Student: What is the target, and where does the binder sit?

Tutor: It is an 8-oxo-dGTP diphosphatase from Planctomycetaceae. An antibody Fv is modelled over a site combining a cluster of glutamates with aromatic and proline-rich patches. Structures and effects on binding alike come from computation, not experiment.

Student: Here is the target: MQIIGISLVEHENCYVVGIRPEGAVLAGFAEFPGGKQLLPESTSETAVRECREETGLQVEALRLLHQEQFTYEHGEVLLDFWQCKLVDGQSPDSLQAPWKWIPRNELDSYSFPPANAVVLEQIRISTPVD

And here is the starting Fv: VH: EVQLQQSGPELVKPGASVKISCKASGYILPEYLDNWVKQSHGKSLEWIGNIDTLYDKISYNQKFKGKATLTVDKSSTTAYMELRSLTSEDSAVYYCTRLELILLYDDYWGQGTTLTVSS VL: DIVMTQSHKFMSTSVGDRVSITCKASQDVQGFIAWYQQKPGQSPKLLIYSARIRYTGVPDRFTGSGSGTDFTFTISSVQAEDLAVYYCQQDYSTNTTFGGGTKLEIK

Predicted complex (target, then binder):
């Protein structure tokens, strides 16, 4: 089984998103930070580690928002989507290129991988900040 | 782990065509981008083109338009590259590579297929 | 096409040394640079993407840096198994292109 941790990093109603450049194949295609689990870590630790490595941000995993499972020939792929926030003292301006803070209400204007569909809907209907 | 298995070495005469296959095994996700790369002996890597399974879009390096034809069989997760009108300049190792769209940087490479075009 | 230039075809080093390999793009590629390692008889393997991000499982002695047109790949403490050719690649445009490669030889 291959296990993938994905971090949904929220700050001030914006999410950390990577967007493929103009002129590239799949131009404008969007993604959240994440990667493959390295045992013995948990998937929340995977999401946190990959976020730090990819974006430079130190985050805390708050809850498992959604889990997606695919079954193929000789195995399974499990995707864990973790809601995350910046740790105390982490500046949001430390976000490294090419990652961007995208307002929650603008996420619908981007094409994400189909596996993200459920978590994107959950983001759309939730109100994590007043 | 995902493995990309390419078809074996080919020894062919000038003017012929060859079709190289690239089959994935394991738990690859259904949305992927398959790339083909040429490496001539003693030279760098040259991108030939790609095909994505999300939008079924094919893109070619202009240098290889008319030389290469890319196809994919989604049900078997097998990609194909046909090279036609072969000359000695086509002798190289050819790689398939595959990017799964959910992970975008999970870059798999086949073992390579050696093509020798000889009179 | 975006031309990727690696100015050194060959570099010699010793185990434990720090080595840096450079790559110059013919135009700004906005950090969409990857670095690959190709050991003798093997397929290329991705080490670094987005100029600086290590691919999963890549040892931390491998780092990438740079911006605009000038990019650097560094091995902080060379190991015997690092004998390979190193390629940069821009993934900024559809017609992705590779540098000519830099062969690292271990004394």
């Amino acid at each position: 089984m291959q296990i993938i941790g994905i971090s949904l990093v929220e700050h001030e109603n914006c999410y950390v998103v990577g967007i493929r450049p103009e002129g590239a194949v799949l131009a404008g295609f969007a993604e959240f930070p994440g990667g493959k689990q390295l045992l013995p870590e948990s998937t929340s630790e995977t999401a946190v580690r990959e976020c730090r490595e990819e974006t430079g941000l130190q985050v805390e995993a708050l809850r498992l928002l959604h889990q997606e499972q695919f079954t193929y020939e000789h195995g399974e792929v499990l995707l864990d989507f973790w809601q995350c926030k910046l740790v105390d003292g982490q500046s949001p301006d430390s976000l490294q290129a090419p990652w961007k803070w995208i307002p929650r209400n603008e996420l619908d204007s981007y094409s994400f991988p189909p596996a993200n569909a459920v978590v994107l809907e959950q983001i759309r209907i939730s109100t994590p900040v007043d | 782990e995902v493995q990309l298995q390419q078809s074996g070495p080919e020894l062919v005469k000038p003017g012929a065509s060859v079709k190289i296959s690239c089959k994935a095994s394991g738990y690859i996700l259904p949305e992927y981008l398959d790339n083909w790369v040429k490496q001539s002996h003693g030279k760098s890597l040259e991108w030939i083109g790609n095909i994505d399974t999300l939008y079924d879009k094919i893109s070619y390096n202009q240098k290889f338009k008319g030389k290469a034809t890319l196809t994919v069989d989604k049900s078997s997760t097998t990609a194909y590259m046909e090279l036609r009108s072969l000359t000695s300049e086509d002798s190289a190792v050819y790689y398939c590579t595959r990017l799964e769209l959910i992970l975008l940087y999970d870059d798999y490479w086949g073992q390579g297929t050696t093509l020798t075009v000889s009179s | 096409d975006i031309v990727m230039t690696q100015s050194h075809k060959f570099m010699s080093t010793s185990v434990g040394d720090r080595v840096s390999i450079t790559c110059k793009a013919s135009q700004d590629v906005q950090g969409f640079i990857a670095w690959y390692q190709q050991k003798p008889g093997q397929s290329p393997k991705l080490l670094i993407y987005s100029a600086r991000i290590r691919y999963t499982g890549v040892p931390d002695r491998f780092t990438g840096s740079g911006s605009g047109t000038d990019f650097t790949f560094t091995i902080s403490s060379v190991q015997a198994e690092d004998l390979a050719v190193y390629y940069c690649q821009q993934d900024y445009s559809t017609n992705t292109t590779f540098g000519g490669g830099t062969k690292l030889e271990i004394k």

Numbering runs sequentially along each chain, and each mutant is compared with the parent sequence, the best design so far. What does VH I102F/VL I53P do?

Tutor: Predicted binding is about the same, so the parent sequence stays. VH Ile102 rests against target Leu79, Pro113 and Ala115, whereas phenylalanine keeps only Pro113. VL Pro53 retains the contact with target Glu54 and adds Glu53.

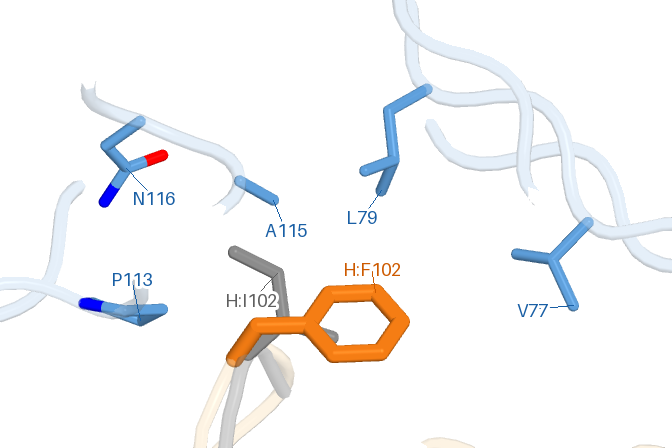
VH I102F, with the old side chain gray, the new one orange, and target residues including Leu79, Pro113 and Ala115 blue. Each close-up shows one of several predicted models, with close polar atoms joined by dashes; the text follows the consensus of the predictions, so the two can differ.

Student: What about VL I53L?

Tutor: Predicted affinity falls sharply, and the mutant is dropped. Isoleucine lies against target Glu54, but with leucine the complex cannot be modelled reliably, so contacts cannot explain the cost of so small a change.

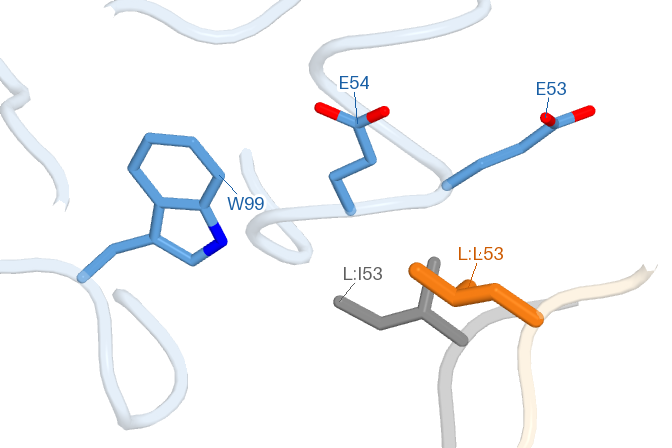
VL I53L, with target Glu53, Glu54 and Trp99.

Student: And VL Y55E?

Tutor: Predicted affinity holds steady, and tyrosine stays. Neither side chain touches the target consistently, which probably explains why the added charge matters little.

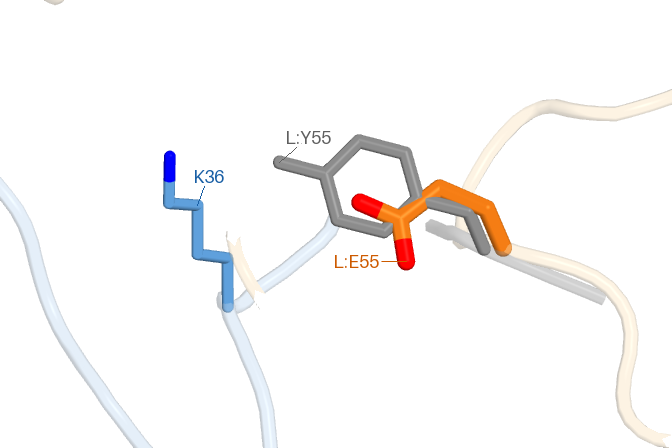
VL Y55E, with target Lys36.

Student: How does VH Y27R/Y55L/L104M fare?

Tutor: It is expected to be a much weaker binder and is discarded. In the parent sequence, VH Tyr27 meets target Gln2, Tyr72, Gly75 and Val77, VH Tyr55 meets target Leu26, and VH Leu104 meets target Glu31. The mutant has no dependable placement, and no single substitution can be blamed.

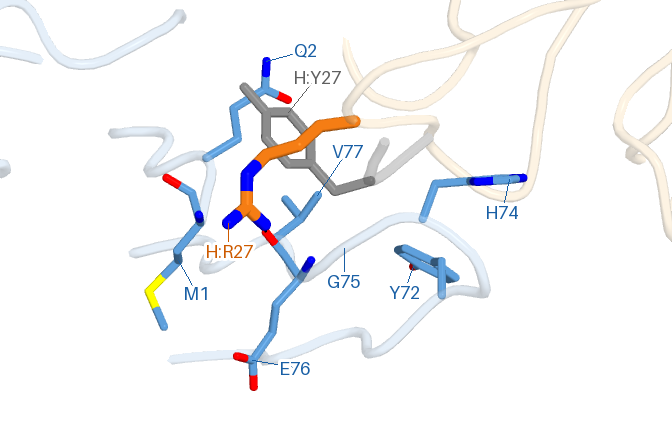
VH Y27R, with target residues including Gln2, Tyr72 and Val77.

Student: What happens with VH Y105K/VL F32Y?

Tutor: Predicted binding is stronger, and this becomes the parent sequence. VH Tyr105 leans on target Glu31, whereas lysine forms a salt bridge with target Glu54 and a hydrogen bond to the Gly34 backbone. A flexible, positive side chain plausibly suits this acidic pocket. VL Tyr32 keeps the ring's contacts with target Pro21 and Pro98 and adds a hydrogen bond to the Ile19 backbone. Either substitution could be responsible.

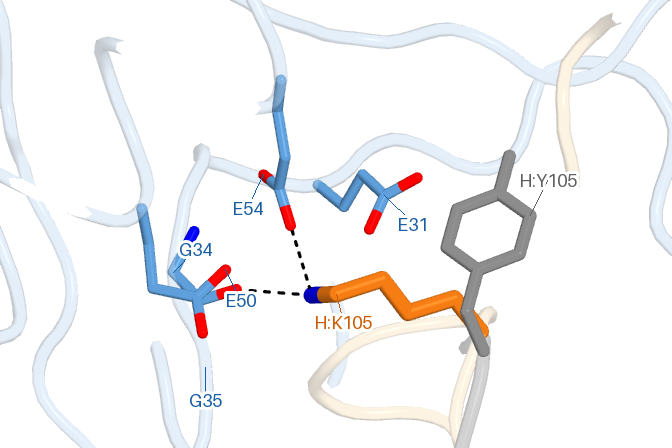
VH Y105K, with target residues including Glu31, Gly34 and Glu54.

Student: And the reversal VL Y32F?

Tutor: Predicted binding barely changes, so Tyr32 stays. Phenylalanine loses the bond to target Ile19 but still touches both prolines. This mutant differs from the start only by VH Y105K, so the lysine appears to supply most of the preceding gain.

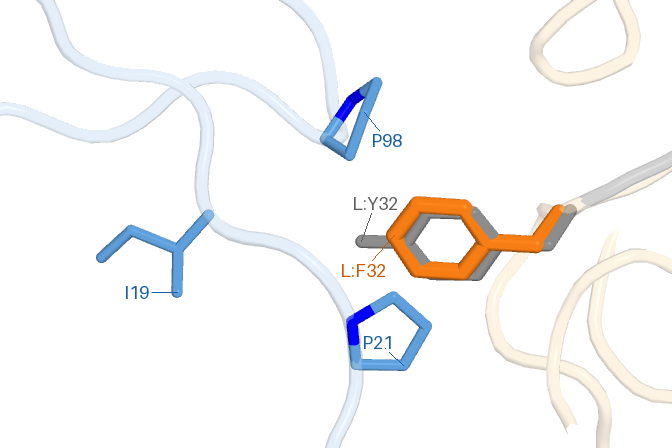
VL Y32F, with target Ile19, Pro21 and Pro98.

Student: What does VH E31T/D52M do?

Tutor: Predicted affinity falls, and neither substitution is kept. VH Met52 sits more fully against target Leu26 than aspartate does, but VH Thr31 only grazes target Pro114, which glutamate contacts well. Nearby, VH Tyr27 loses target Gln2 and Val77, and VH Ile28 loses a backbone hydrogen bond to target Tyr72. A loosening of this loop may outweigh the new packing.

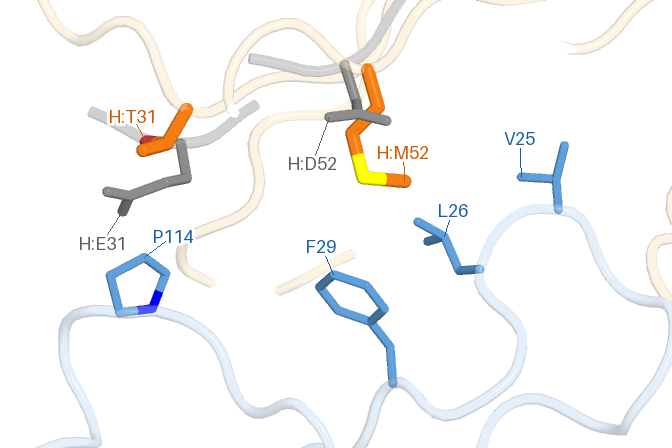
VH E31T/D52M, with target Val25, Leu26, Phe29 and Pro114.

Student: How about VL D91Q/S93Y?

Tutor: It is expected to be a weaker binder and is set aside. VL Asp91 forms a salt bridge with target Arg20, which neutral glutamine cannot replace. VL position 93 only brushes target Gly23 with either residue. The lost charge pair is the likelier cause, though it is not isolated.

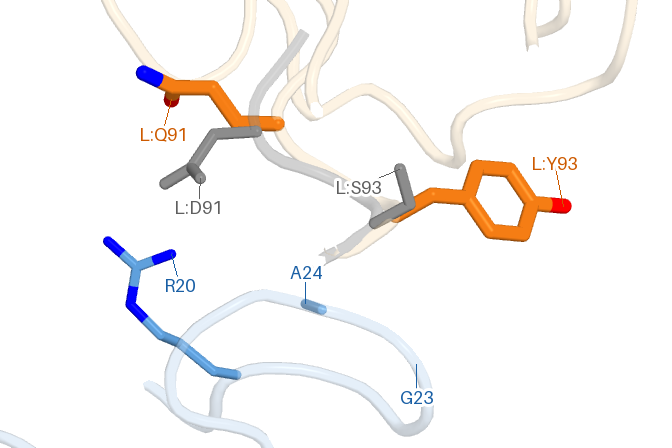
VL D91Q/S93Y, with target Arg20, Gly23 and Ala24.

Student: And VH L29I/L101Y?

Tutor: Predicted affinity is about level, leaving the parent sequence in place. VH Ile29 trades target Phe70 for Tyr72 while keeping Val77. VH Tyr101 keeps target Phe29 and adds Leu26, but neighbouring VH Ile102 loses target Ile6 and Pro113. Gains and losses may cancel.

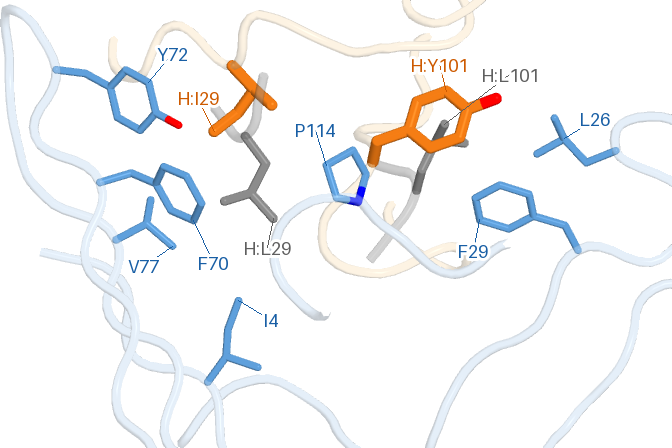
VH L29I/L101Y, with target residues including Leu26, Phe29, Phe70 and Tyr72.

Student: What comes of VH L103I/VL Y32L?

Tutor: Predicted binding is weaker, so both are dropped. VH Leu103 fits against target Ile4, Gly34 and Gly35, while isoleucine, branching nearer the backbone, reaches only Ile4. VL Leu32 keeps target Pro21 but loses Pro98 and the Ile19 hydrogen bond. Both positions seem sensitive to shape, though their shares are unknown.

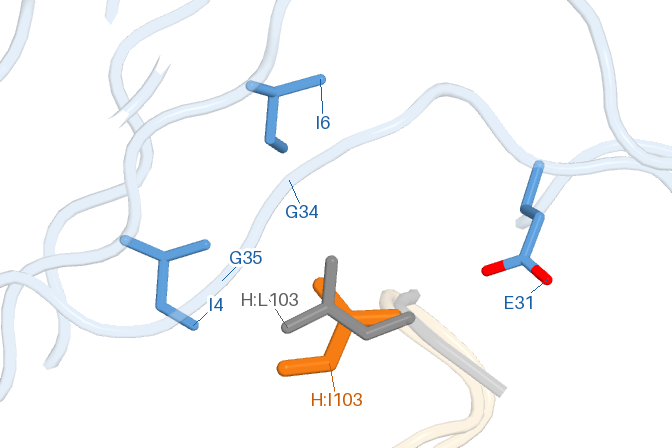
VH L103I, with target residues including Ile4, Gly34 and Gly35.

Student: What about VH L29Y?

Tutor: Predicted affinity rises, making this the parent sequence. Leucine touches target Phe70 and Val77, and tyrosine here touches only Phe70, while neighbouring VH Tyr27 and Ile28 lose contacts. A ring may suit this aromatic patch, but the contacts alone do not explain the gain.

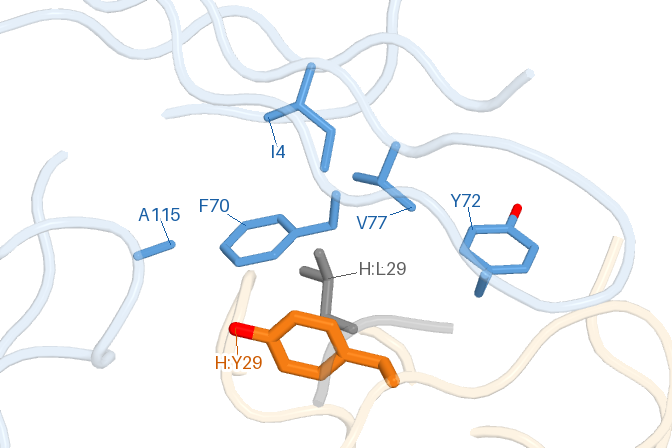
VH L29Y, with target residues including Phe70, Tyr72 and Val77.

Student: And VH Y55N/VL Y32F?

Tutor: Predicted binding is much the same, and both tyrosines stay. VH Tyr55 contacts target Leu26 and Phe29 and hydrogen-bonds to Ser111, whereas asparagine merely skims Leu26. VL Phe32 again loses target Ile19 but holds both prolines. The lost interactions appear dispensable.

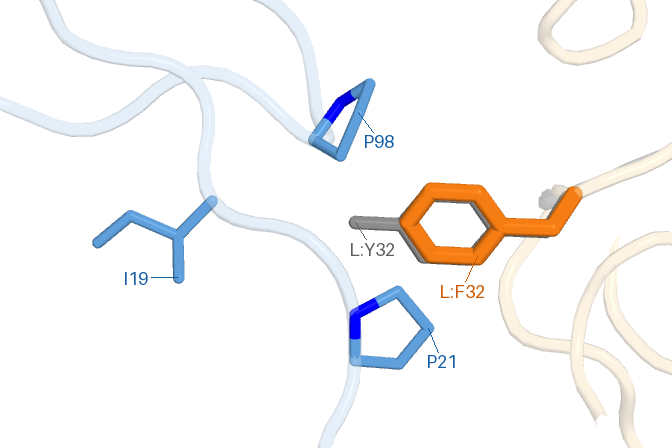
VL Y32F, with target Ile19, Pro21 and Pro98.

Student: How does VH G26L/VL S50P/VL S93G fare?

Tutor: Predicted affinity falls steeply, and the mutant is rejected. VH Leu26 and VL Pro50 turn glancing contacts into packing against target His74 and Pro98 respectively, and VL position 93 stays marginal. Elsewhere, VH Asn50, Tyr55 and Leu103 lose target Val25, Leu26 and Gly35 respectively, although other contacts form. Each substitution adds or removes a glycine or proline, so altered loop shape is a possible cause.

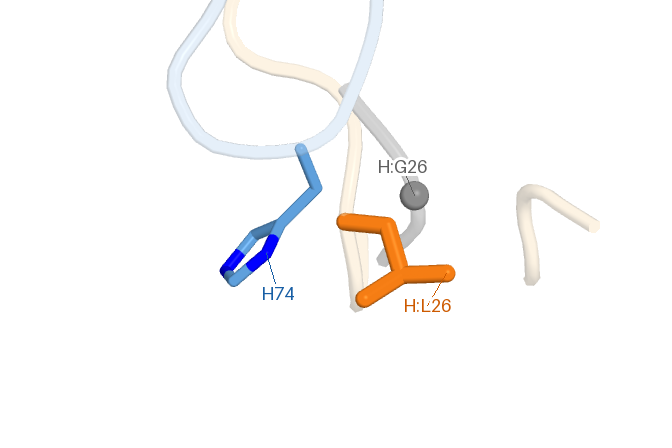
VH G26L, with target His74.

Student: What does VH I28T/VL G31V/VL T94K do?

Tutor: It is expected to be a stronger binder and becomes the parent sequence. VL Val31 reaches target Ala97 and Pro98, where glycine makes no lasting contact. VL Lys94 keeps the backbone-to-backbone hydrogen bond with target Gly23 and the contact with Val25, but loses threonine's other bond to Gly23. VH position 28 just grazes target Tyr72 either way. Valine's nonpolar packing is a plausible contributor, but the three are not separated.

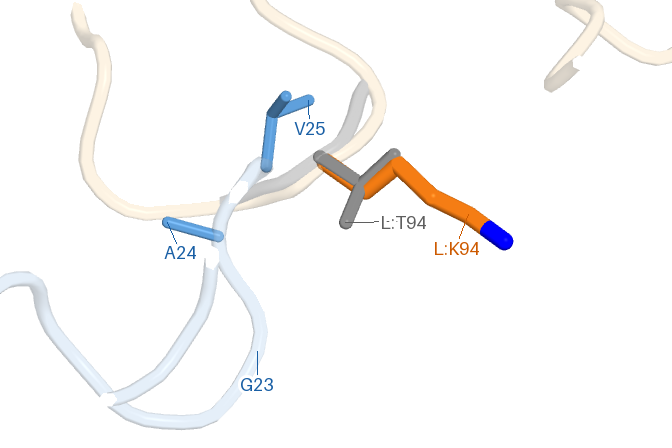
VL T94K, with target Gly23, Ala24 and Val25.

Student: And VH E31D/VH E100Y/VL Q30E?

Tutor: Predicted affinity hardly moves, so none is kept. Either acid at VH position 31 only brushes target Pro114, and the other two positions make no consistent contact before or after.

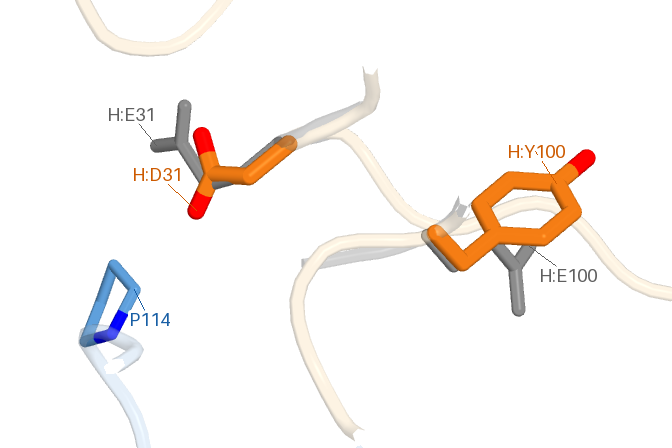
VH E31D/E100Y, with target Pro114.

Student: What about VH E31D/VH D52L/VL I53N?

Tutor: Predicted binding is similar, and the parent sequence stands. VH Asp31 settles against target Pro114, VH Leu52 gains target Leu26, and VL Asn53 keeps target Glu54, while VH Tyr108 loses its hydrogen bond to target Lys36. With asparagine and proline both tolerated at VL position 53, at least in combination, leucine's effect remains unexplained.

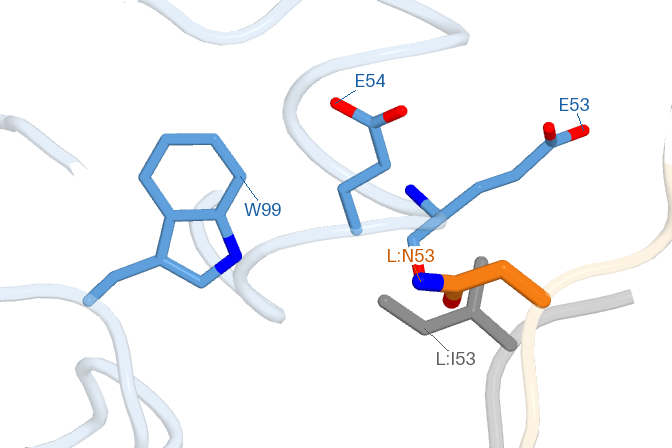
VL I53N, with target Glu53, Glu54 and Trp99.

Student: And VH E100Y/VL T96V?

Tutor: Predicted affinity is essentially unchanged, and neither is adopted. VH position 100 still makes no regular contact, and VL Val96 adds only a faint touch on target Val25. Shifts elsewhere seem to balance.

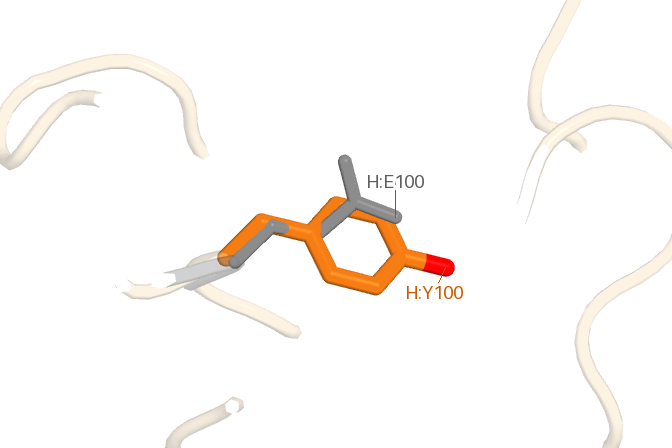
VH E100Y, with no target residue close enough to be drawn.

Student: Which design is best overall?

Tutor: The one carrying VH I28T/L29Y/Y105K and VL G31V/F32Y/T94K. It is expected to be a much stronger binder than the start, and its interface is modelled with confidence.

Its sequence is: VH: EVQLQQSGPELVKPGASVKISCKASGYTYPEYLDNWVKQSHGKSLEWIGNIDTLYDKISYNQKFKGKATLTVDKSSTTAYMELRSLTSEDSAVYYCTRLELILLKDDYWGQGTTLTVSS VL: DIVMTQSHKFMSTSVGDRVSITCKASQDVQVYIAWYQQKPGQSPKLLIYSARIRYTGVPDRFTGSGSGTDFTFTISSVQAEDLAVYYCQQDYSKNTTFGGGTKLEIK

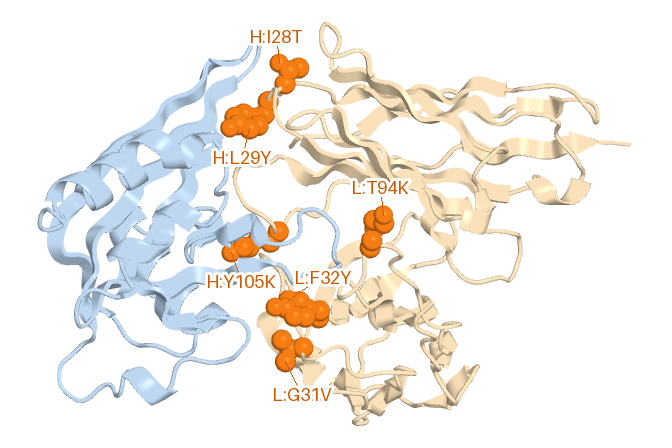
The final complex, with the target pale blue, the binder pale orange, and side chains that differ from the start as orange spheres.

Student: So what does this target want from a binder?

Tutor: The predictions most clearly favor lysine at VH 105, which pairs with target Glu31 and Glu54 in the final model, and tyrosine at VH 29, which ends up against target Phe70 and Tyr72. On evidence from combined substitutions, they also favor aspartate at VL 91 opposite target Arg20, leucine at VH 103 against target Ile4 and Gly35, and a small hydrophobic side chain at VL 31 beside target Ala97 and Pro98. VL 32 seems best with an aromatic ring against target Pro21 and Pro98, its hydroxyl being optional.

They argue against leucine at VL 53, against replacing VH Tyr27, Tyr55 and Leu104 together, and against several simultaneous glycine and proline changes in the loops. New packing at one position is no guarantee of stronger predicted binding when contacts loosen elsewhere.